Target, a tail fiber assembly protein from the Citrobacter freundii complex: MFLRDEKGNDWYDVIELFDESTTLKIGYDDDGRVRTFSTNIHALFPVNLSVVELPATEANLRVKLGADWFYQDGKLQQICDYQAQAEAERDRRMAEMTARIDWLEAAQKDGDISAEEETELAALRASRTKLRRLDLSSAPDINWP

Starting design, a 79-residue minibinder: GREYSIDEILDLMASLLKGTSREQVEEIVAFFRKTKDKKKRKHLLEAIEQQFSLYAEETGQYTEEMQELLAQLHERILQ

Folding the sequences together gives this model.
Amino acid sequence: MFLRDEKGNDWYDVIELFDESTTLKIGYDDDGRVRTFSTNIHALFPVNLSVVELPATEANLRVKLGADWFYQDGKLQQICDYQAQAEAERDRRMAEMTARIDWLEAAQKDGDISAEEETELAALRASRTKLRRLDLSSAPDINWP
Amino acid sequence: GREYSIDEILDLMASLLKGTSREQVEEIVAFFRKTKDKKKRKHLLEAIEQQFSLYAEETGQYTEEMQELLAQLHERILQ
Repeated sequence: MFLRDEKGNDWYDVIELFDESTTLKIGYDDDGRVRTFSTNIHALFPVNLSVVELPATEANLRVKLGADWFYQDGKLQQICDYQAQAEAERDRRMAEMTARIDWLEAAQKDGDISAEEETELAALRASRTKLRRLDLSSAPDINWP
Repeated sequence: GREYSIDEILDLMASLLKGTSREQVEEIVAFFRKTKDKKKRKHLLEAIEQQFSLYAEETGQYTEEMQELLAQLHERILQ
């Protein structure tokens, strides 16, 4: 069911057609990507989304907001782009290492760095280099440095 | 932190979101401001709370500011 928010009337015309609390309601966009969900119908206000009601099975309750969950072919599916997932994880790890490296580099520039911290800095730089050059084509089987 | 008005809570929550989540919350907030029915207003606040929580869970970003806004919004829903 596609719901357009023309001052909200589309949703409130149909909200009573849904089970109040025991089924899983899914809001998805034109590409089928899940944009919102709840078992509680009162926690939903779908804006320019299609809405479907599904059994609240263990499989369906694994749904999460994000790029990987779609409603397609009458089913809720996780369509995993493992390469994209690995790239996102590398970026997250890179950001963490870079934040610590930046702090240590600032301490070094200020002349306020211990020998232990210089050793940590060298190790982090080496790890970041390995991470930056890591071959992600074997996703999801990645050995993170 | 101080106690925020409902309008401040909603503006601050929307400002912390990005992408599609921000757009959806902004549309829900706009409808909330136009709606006078108390039952509908409560449901709209619940929808904002849900969408904000889904965003925070997906991103793993539960900052102190986000937690405070959620707590204050939840109290307004219970009133």

The site combined a target strand (R35 to S38), the loop residues from H42 to L49, a helix carrying Y12, and L65 and G66 on another loop. Binder helices 2 and 3 lay across it, surrounding target F45 with I28, F31, L44 and A47. All structures and effects described here came from computational prediction, and none was measured. Each step mutated the best design so far, called the template.

## Step 1

E27->Y changed a helix 2 residue resting on target V47, and L44->M changed a helix 3 residue against target F45. The pair was predicted to be very harmful, and the binder could not be placed reliably. Either mutation could have been responsible.

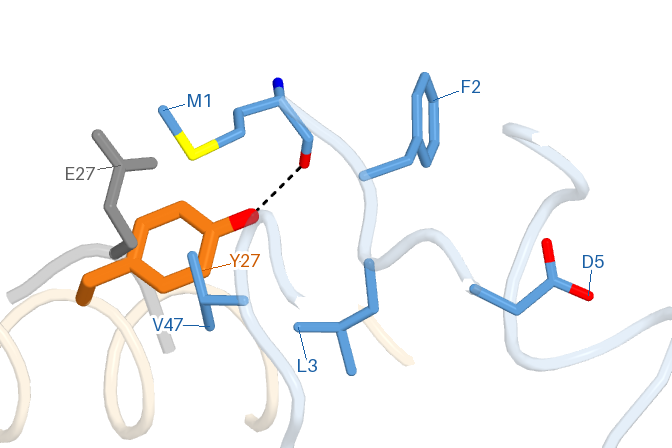
E27->Y is shown with the old side chain gray, the new one orange, and target M1, F2, L3, D5 and V47 blue. In every panel, a dashed line is a polar contact in that particular model; the discussion ignores those that don't recur across predictions.

## Step 2

Q24->M replaced a glutamine that grazed target R35, V47 and L49, while L44->I altered the contact with target F45. This variant underperformed in silico. M24 settled against target R35 and L49, and I44 still met F45, but the binder shifted, its G19 backbone hydrogen bonding to target T36 and F37. Those gains apparently did not offset lost contacts, including binder E27 on target V47.

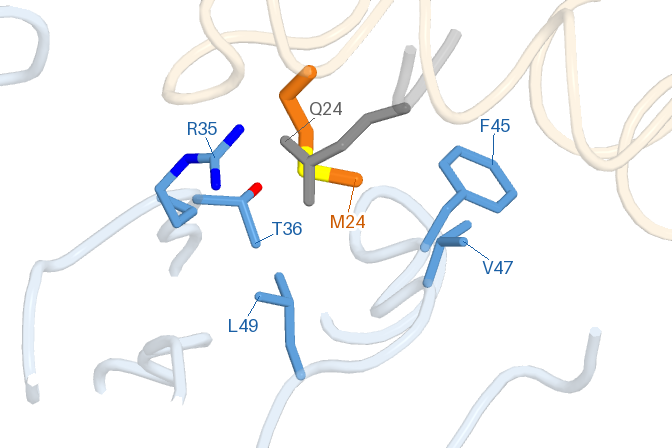
Q24->M is shown with target R35, V47 and L49.

## Step 3

K34->Q changed a helix 2 residue with no consistent target partner. It was predicted to be harmless, leaving the design about level, and the template stayed. The glutamine found no partner either, which probably explained the indifference.

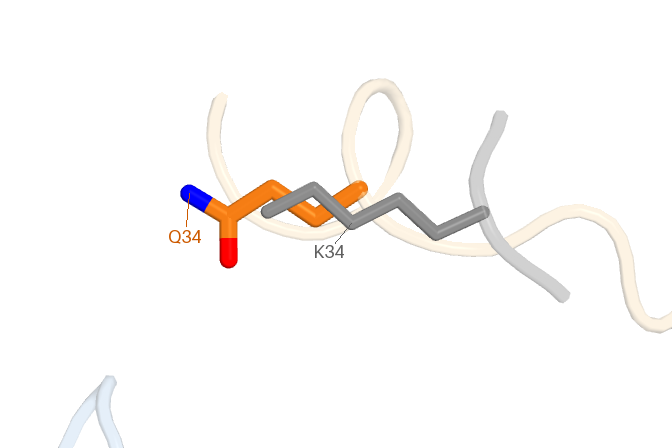
K34->Q is shown with no target residue near enough to draw.

## Step 4

F31->E removed a ring that touched target K7, G8, Y12 and F45, and E58->D shortened a side chain lying on target L65 and G66. The result underperformed badly in silico, with no dependable binding mode. A charge beside two aromatic rings was a plausible cause, although the shorter aspartate may have contributed.

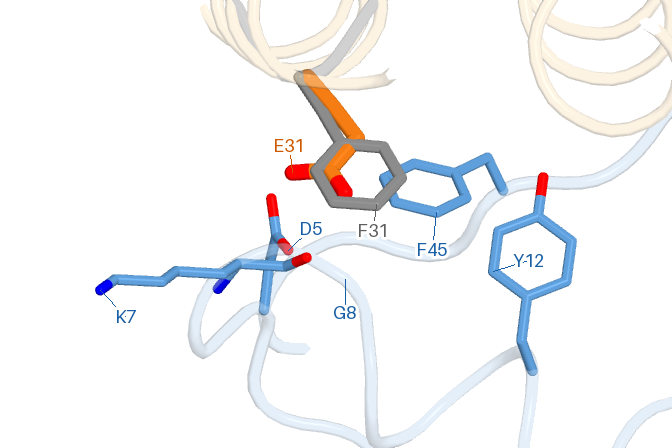
F31->E is shown with target K7, G8, Y12 and F45.

## Step 5

K34->Q returned alongside E46->R, at a helix 3 position that only brushed target H42 and A43. The pair outperformed the template in silico, and both mutations were carried forward. R46 lay against those two target residues, and binder L54 added a contact with target T36. Since K34->Q alone had been neutral, the arginine probably supplied the gain, perhaps through its longer reach.

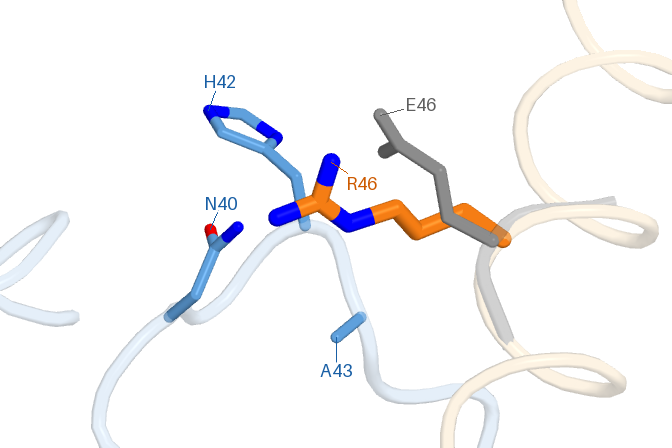
E46->R is shown with target N40, H42 and A43.

## Step 6

L54->I rearranged a side chain seated on target T36, F37 and L65. The prediction was that this was very harmful. The binder moved, leaving I54 just skimming target N40, and binder K40 and H43 lost interactions with target Y12. Isoleucine branches closer to the backbone than leucine, so this patch seemed to need a particular shape as well as hydrophobicity.

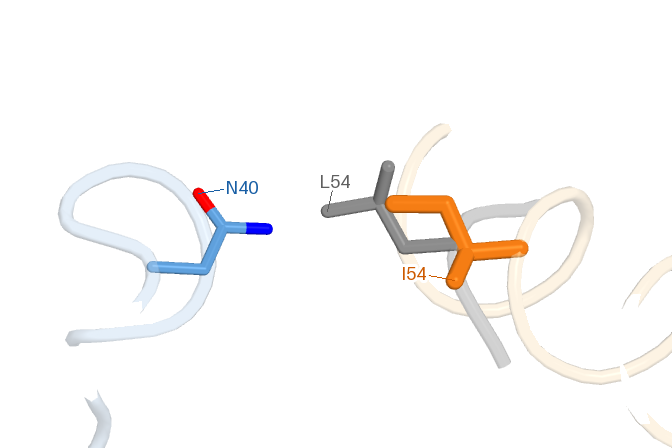
L54->I is shown with target N40.

## Step 7

L44->E replaced the leucine against target F45, and R46->K replaced the arginine on target H42 and A43. Together they underperformed by a wide margin in silico and gave no trustworthy complex. Lysine preserved the positive charge, so the cost of burying a carboxylate against F45 was the likelier explanation, though it was not tested separately.

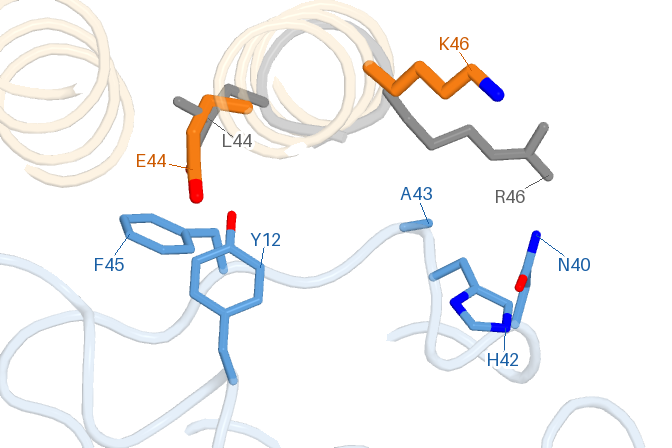
L44->E and R46->K are shown with target H42, A43 and F45.

## Step 8

F31->Y added a hydroxyl to the ring touching target K7, G8 and F45, and L54->I again altered the contact with target T36, F37 and L65. The combination was predicted to be very harmful, and the binder's position was uncertain. L54->I had done comparable damage alone, so this said little about the tyrosine.

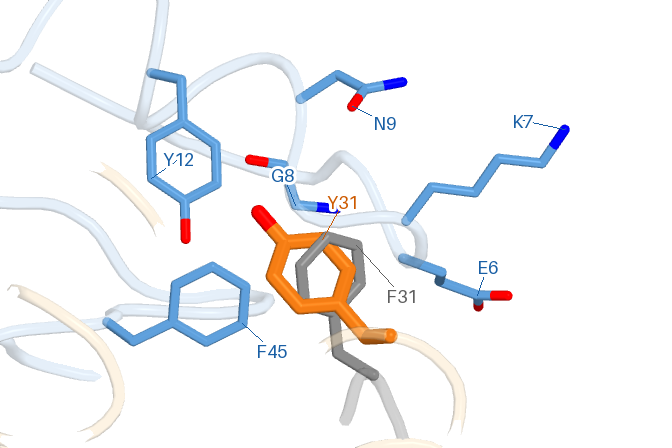
F31->Y is shown with target K7, G8, Y12 and F45.

## Step 9

F31->Y, at the same ring, was now paired with Q51->H. Binder Q51 had hydrogen bonded to target T36 and the backbone of R35. This pair was predicted to be helpful and entered the template.

Y31 kept target K7 and F45, reached E6 and hydrogen bonded to the D5 backbone. H51 rested on target T36 without the glutamine's hydrogen bonds, and binder E23 lost a salt bridge to target R35. The new contacts presumably outweighed these losses, but neither mutation could be credited alone.

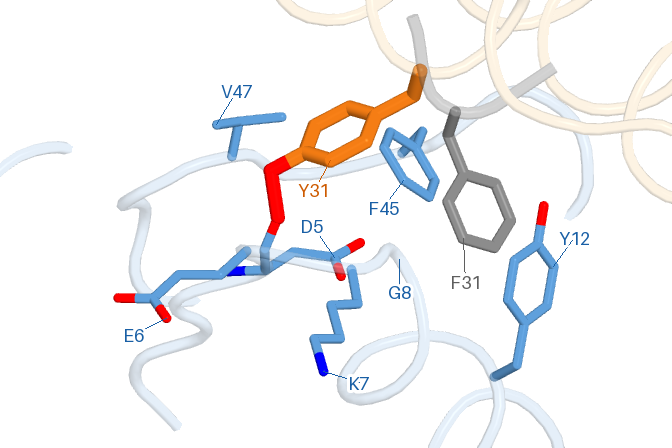
F31->Y is shown with target D5, E6, K7 and F45.

## Step 10

Q50->N shortened an amide side chain that touched target A43 and hydrogen bonded to the backbone of target F37. It outperformed the template in silico and was kept. N50 retained both interactions and added a hydrogen bond to target T36. Having one fewer methylene probably positioned the amide to serve both strand residues.

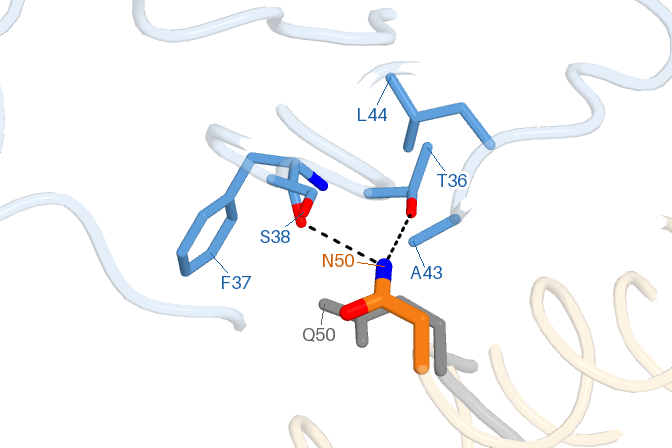
Q50->N is shown with target T36, F37 and A43.

## Step 11

H43->S and L54->S put two serines into helix 3. Binder H43 had nestled among target Y12, H42 and F45, hydrogen bonding to Y12 and the target's L44 backbone, while binder L54 covered target T36, F37 and L65. The variant underperformed severely in silico and had no reliable placement. Serine was probably too small to fill one or both spaces.

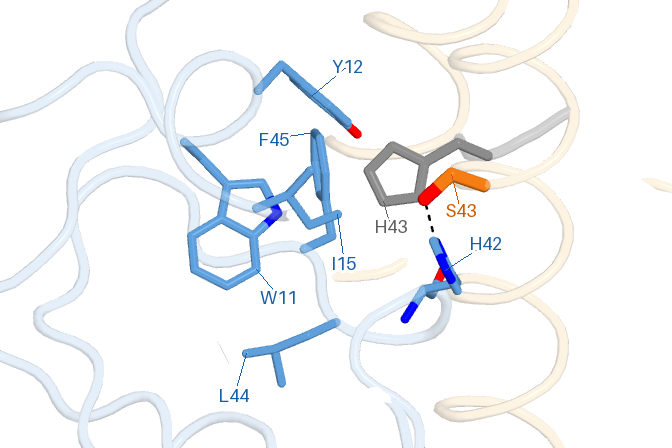
H43->S is shown with target Y12, H42, L44 and F45.

## Step 12

L44->Q and A47->I changed two binder residues flanking target F45, with the alanine also touching the target's own L44. They were predicted to be very harmful, and no convincing complex emerged. Added polarity at 44, added bulk at 47, or both may have spoiled the fit around the ring.

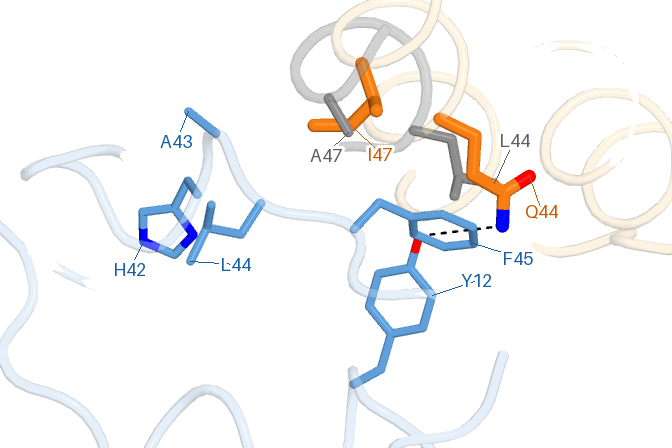
L44->Q and A47->I are shown with target A43, L44 and F45.

## Step 13

K40->N shortened a lysine lying on target Y12, and R46->N replaced an arginine that by now only grazed target H42 and A43. In silico, the pair underperformed. Both asparagines kept similar contacts, but two hydrogen bonds disappeared, from binder H43 to target Y12 and from binder N50 to target T36. The cost may therefore have been indirect.

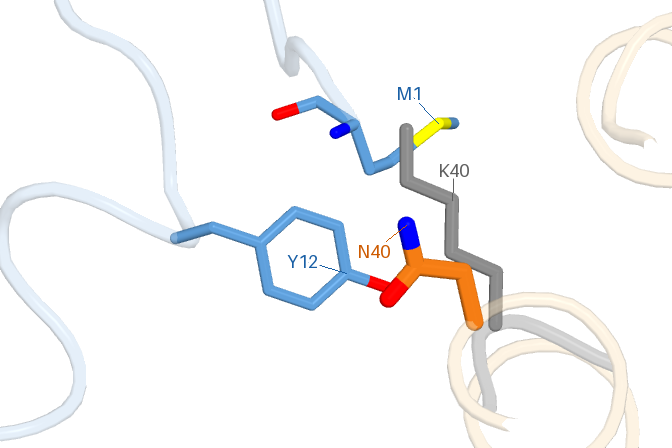
K40->N is shown with target M1 and Y12.

## Step 14

L44->F enlarged the binder side chain against target F45, and was predicted to be very harmful. The new ring still met F45, but helix 2 contacts were rearranged: binder T20 left target R35, and binder Q24 lost its hydrogen bond to the target's V47 backbone. The extra bulk probably disturbed the neighboring helix.

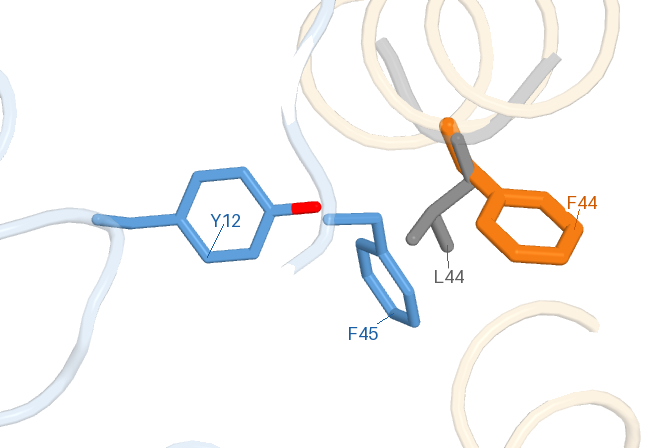
L44->F is shown with target Y12 and F45.

## Step 15

A47->H put a ring where a methyl group had met target L44 and F45. It underperformed heavily in silico, leaving the binding mode unresolved. Helix 3 likely approached the target too closely here to fit a large side chain, which was also consistent with step 12.

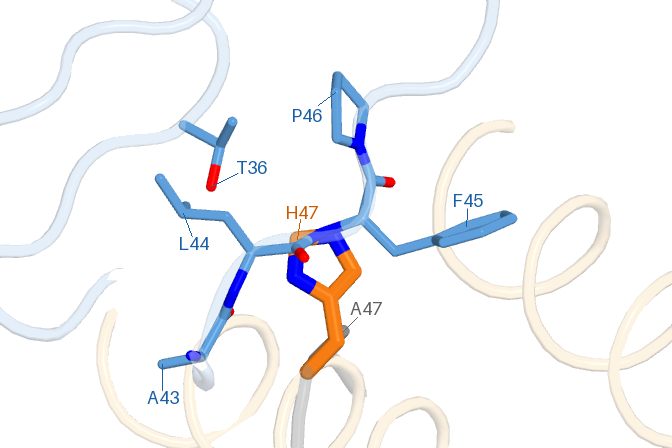
A47->H is shown with target T36, A43, L44 and F45.

## Step 16

Y31->F removed the hydroxyl from a ring touching target F45, and K40->V replaced the lysine on target Y12. This pairing was predicted to be very harmful. The binder shifted, F31 ended up on target V47, and V40 had no lasting contact. Phenylalanine had served in earlier templates, which cast suspicion on the valine without isolating it.

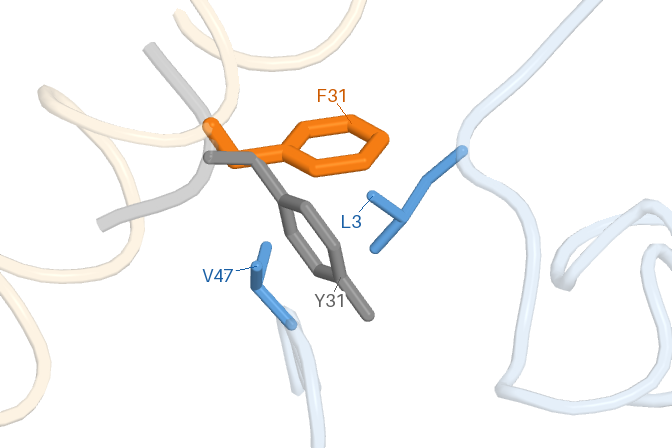
Y31->F is shown with target L3 and V47.

## Step 17

N50->L exchanged the amide bonded to target T36 and F37 for a hydrocarbon of similar size. It greatly underperformed the template in silico. In a displaced binder, L50 lay against target N40, H42 and A43. Leucine's side chain cannot form hydrogen bonds, so the polar links to the strand had probably helped hold the binder in place.

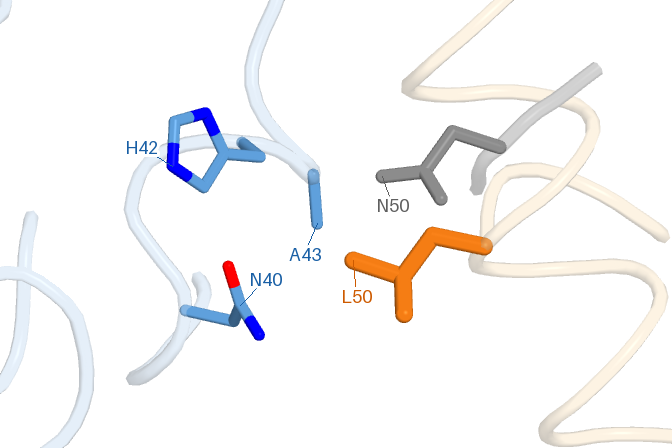
N50->L is shown with target N40, H42 and A43.

## Step 18

K40->A trimmed the side chain resting on target Y12 to a methyl group. The mutation was predicted to be very harmful. The binder moved, A40 merely brushed target F45, and binder H43 lost its hydrogen bond to target Y12. Reaching Y12 seemed to matter, since the asparagine variant had kept that contact and suffered less than those with valine or alanine.

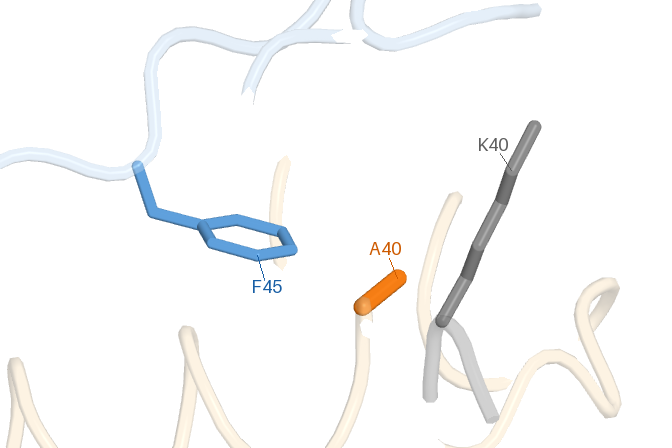
K40->A is shown with target F45.

## Step 19

L54->M placed an unbranched side chain where leucine had covered target T36, F37 and L65. It underperformed sharply in silico. M54 kept F37 and L65 but missed T36, and binder N50 also lost its hydrogen bond to that threonine. As in step 6, leucine's exact shape appeared important.

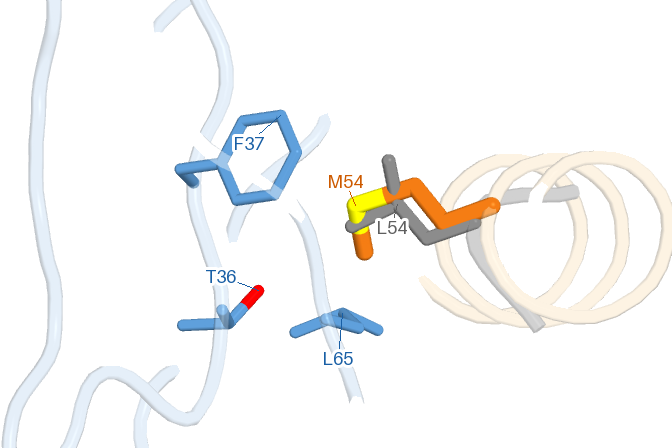
L54->M is shown with target T36, F37 and L65.

## The resulting design

The best design came from step 10 and far outperformed the start in silico. It carried F31->Y, K34->Q, E46->R, Q50->N and Q51->H.

Final sequence: GREYSIDEILDLMASLLKGTSREQVEEIVAYFRQTKDKKKRKHLLRAIENHFSLYAEETGQYTEEMQELLAQLHERILQ

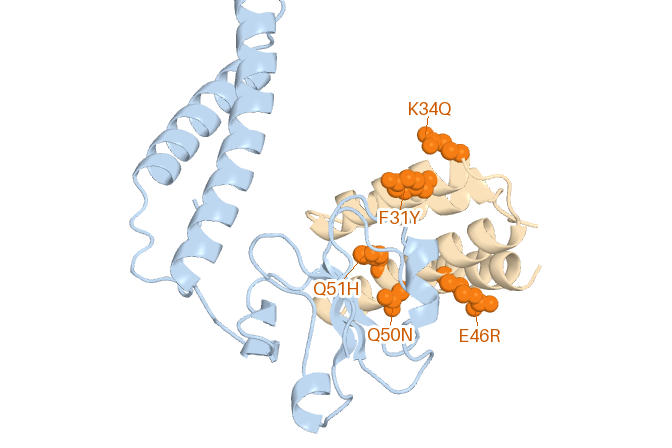
The final complex is shown with the target pale blue, the binder pale orange, and side chains that differ from the start as orange spheres.

## What this target wanted

The predictions favored a snug hydrophobic pocket for target F45, built from binder I28, an aromatic ring at 31, leucine at 44 and a small alanine at 47. Beside it, they favored binder H43 and a long lysine at 40 to engage target Y12. Along the target strand, the preferred binder residues were asparagine at 50, hydrogen bonding to T36 and F37, and leucine at 54, covering both and reaching target L65. Arginine was the apparent choice at binder position 46, while Y31 and H51 were supported only as a pair.

The predictions disfavored extra bulk at binder positions 44 and 47, alanine at 40, leucine at 50, and even conservative replacements of L54. Acidic residues next to target F45 also looked poor, though they were tried only in double mutants. New contacts alone were no sign of progress: every shifted variant that bonded binder G19 to the target's F37 backbone underperformed in silico.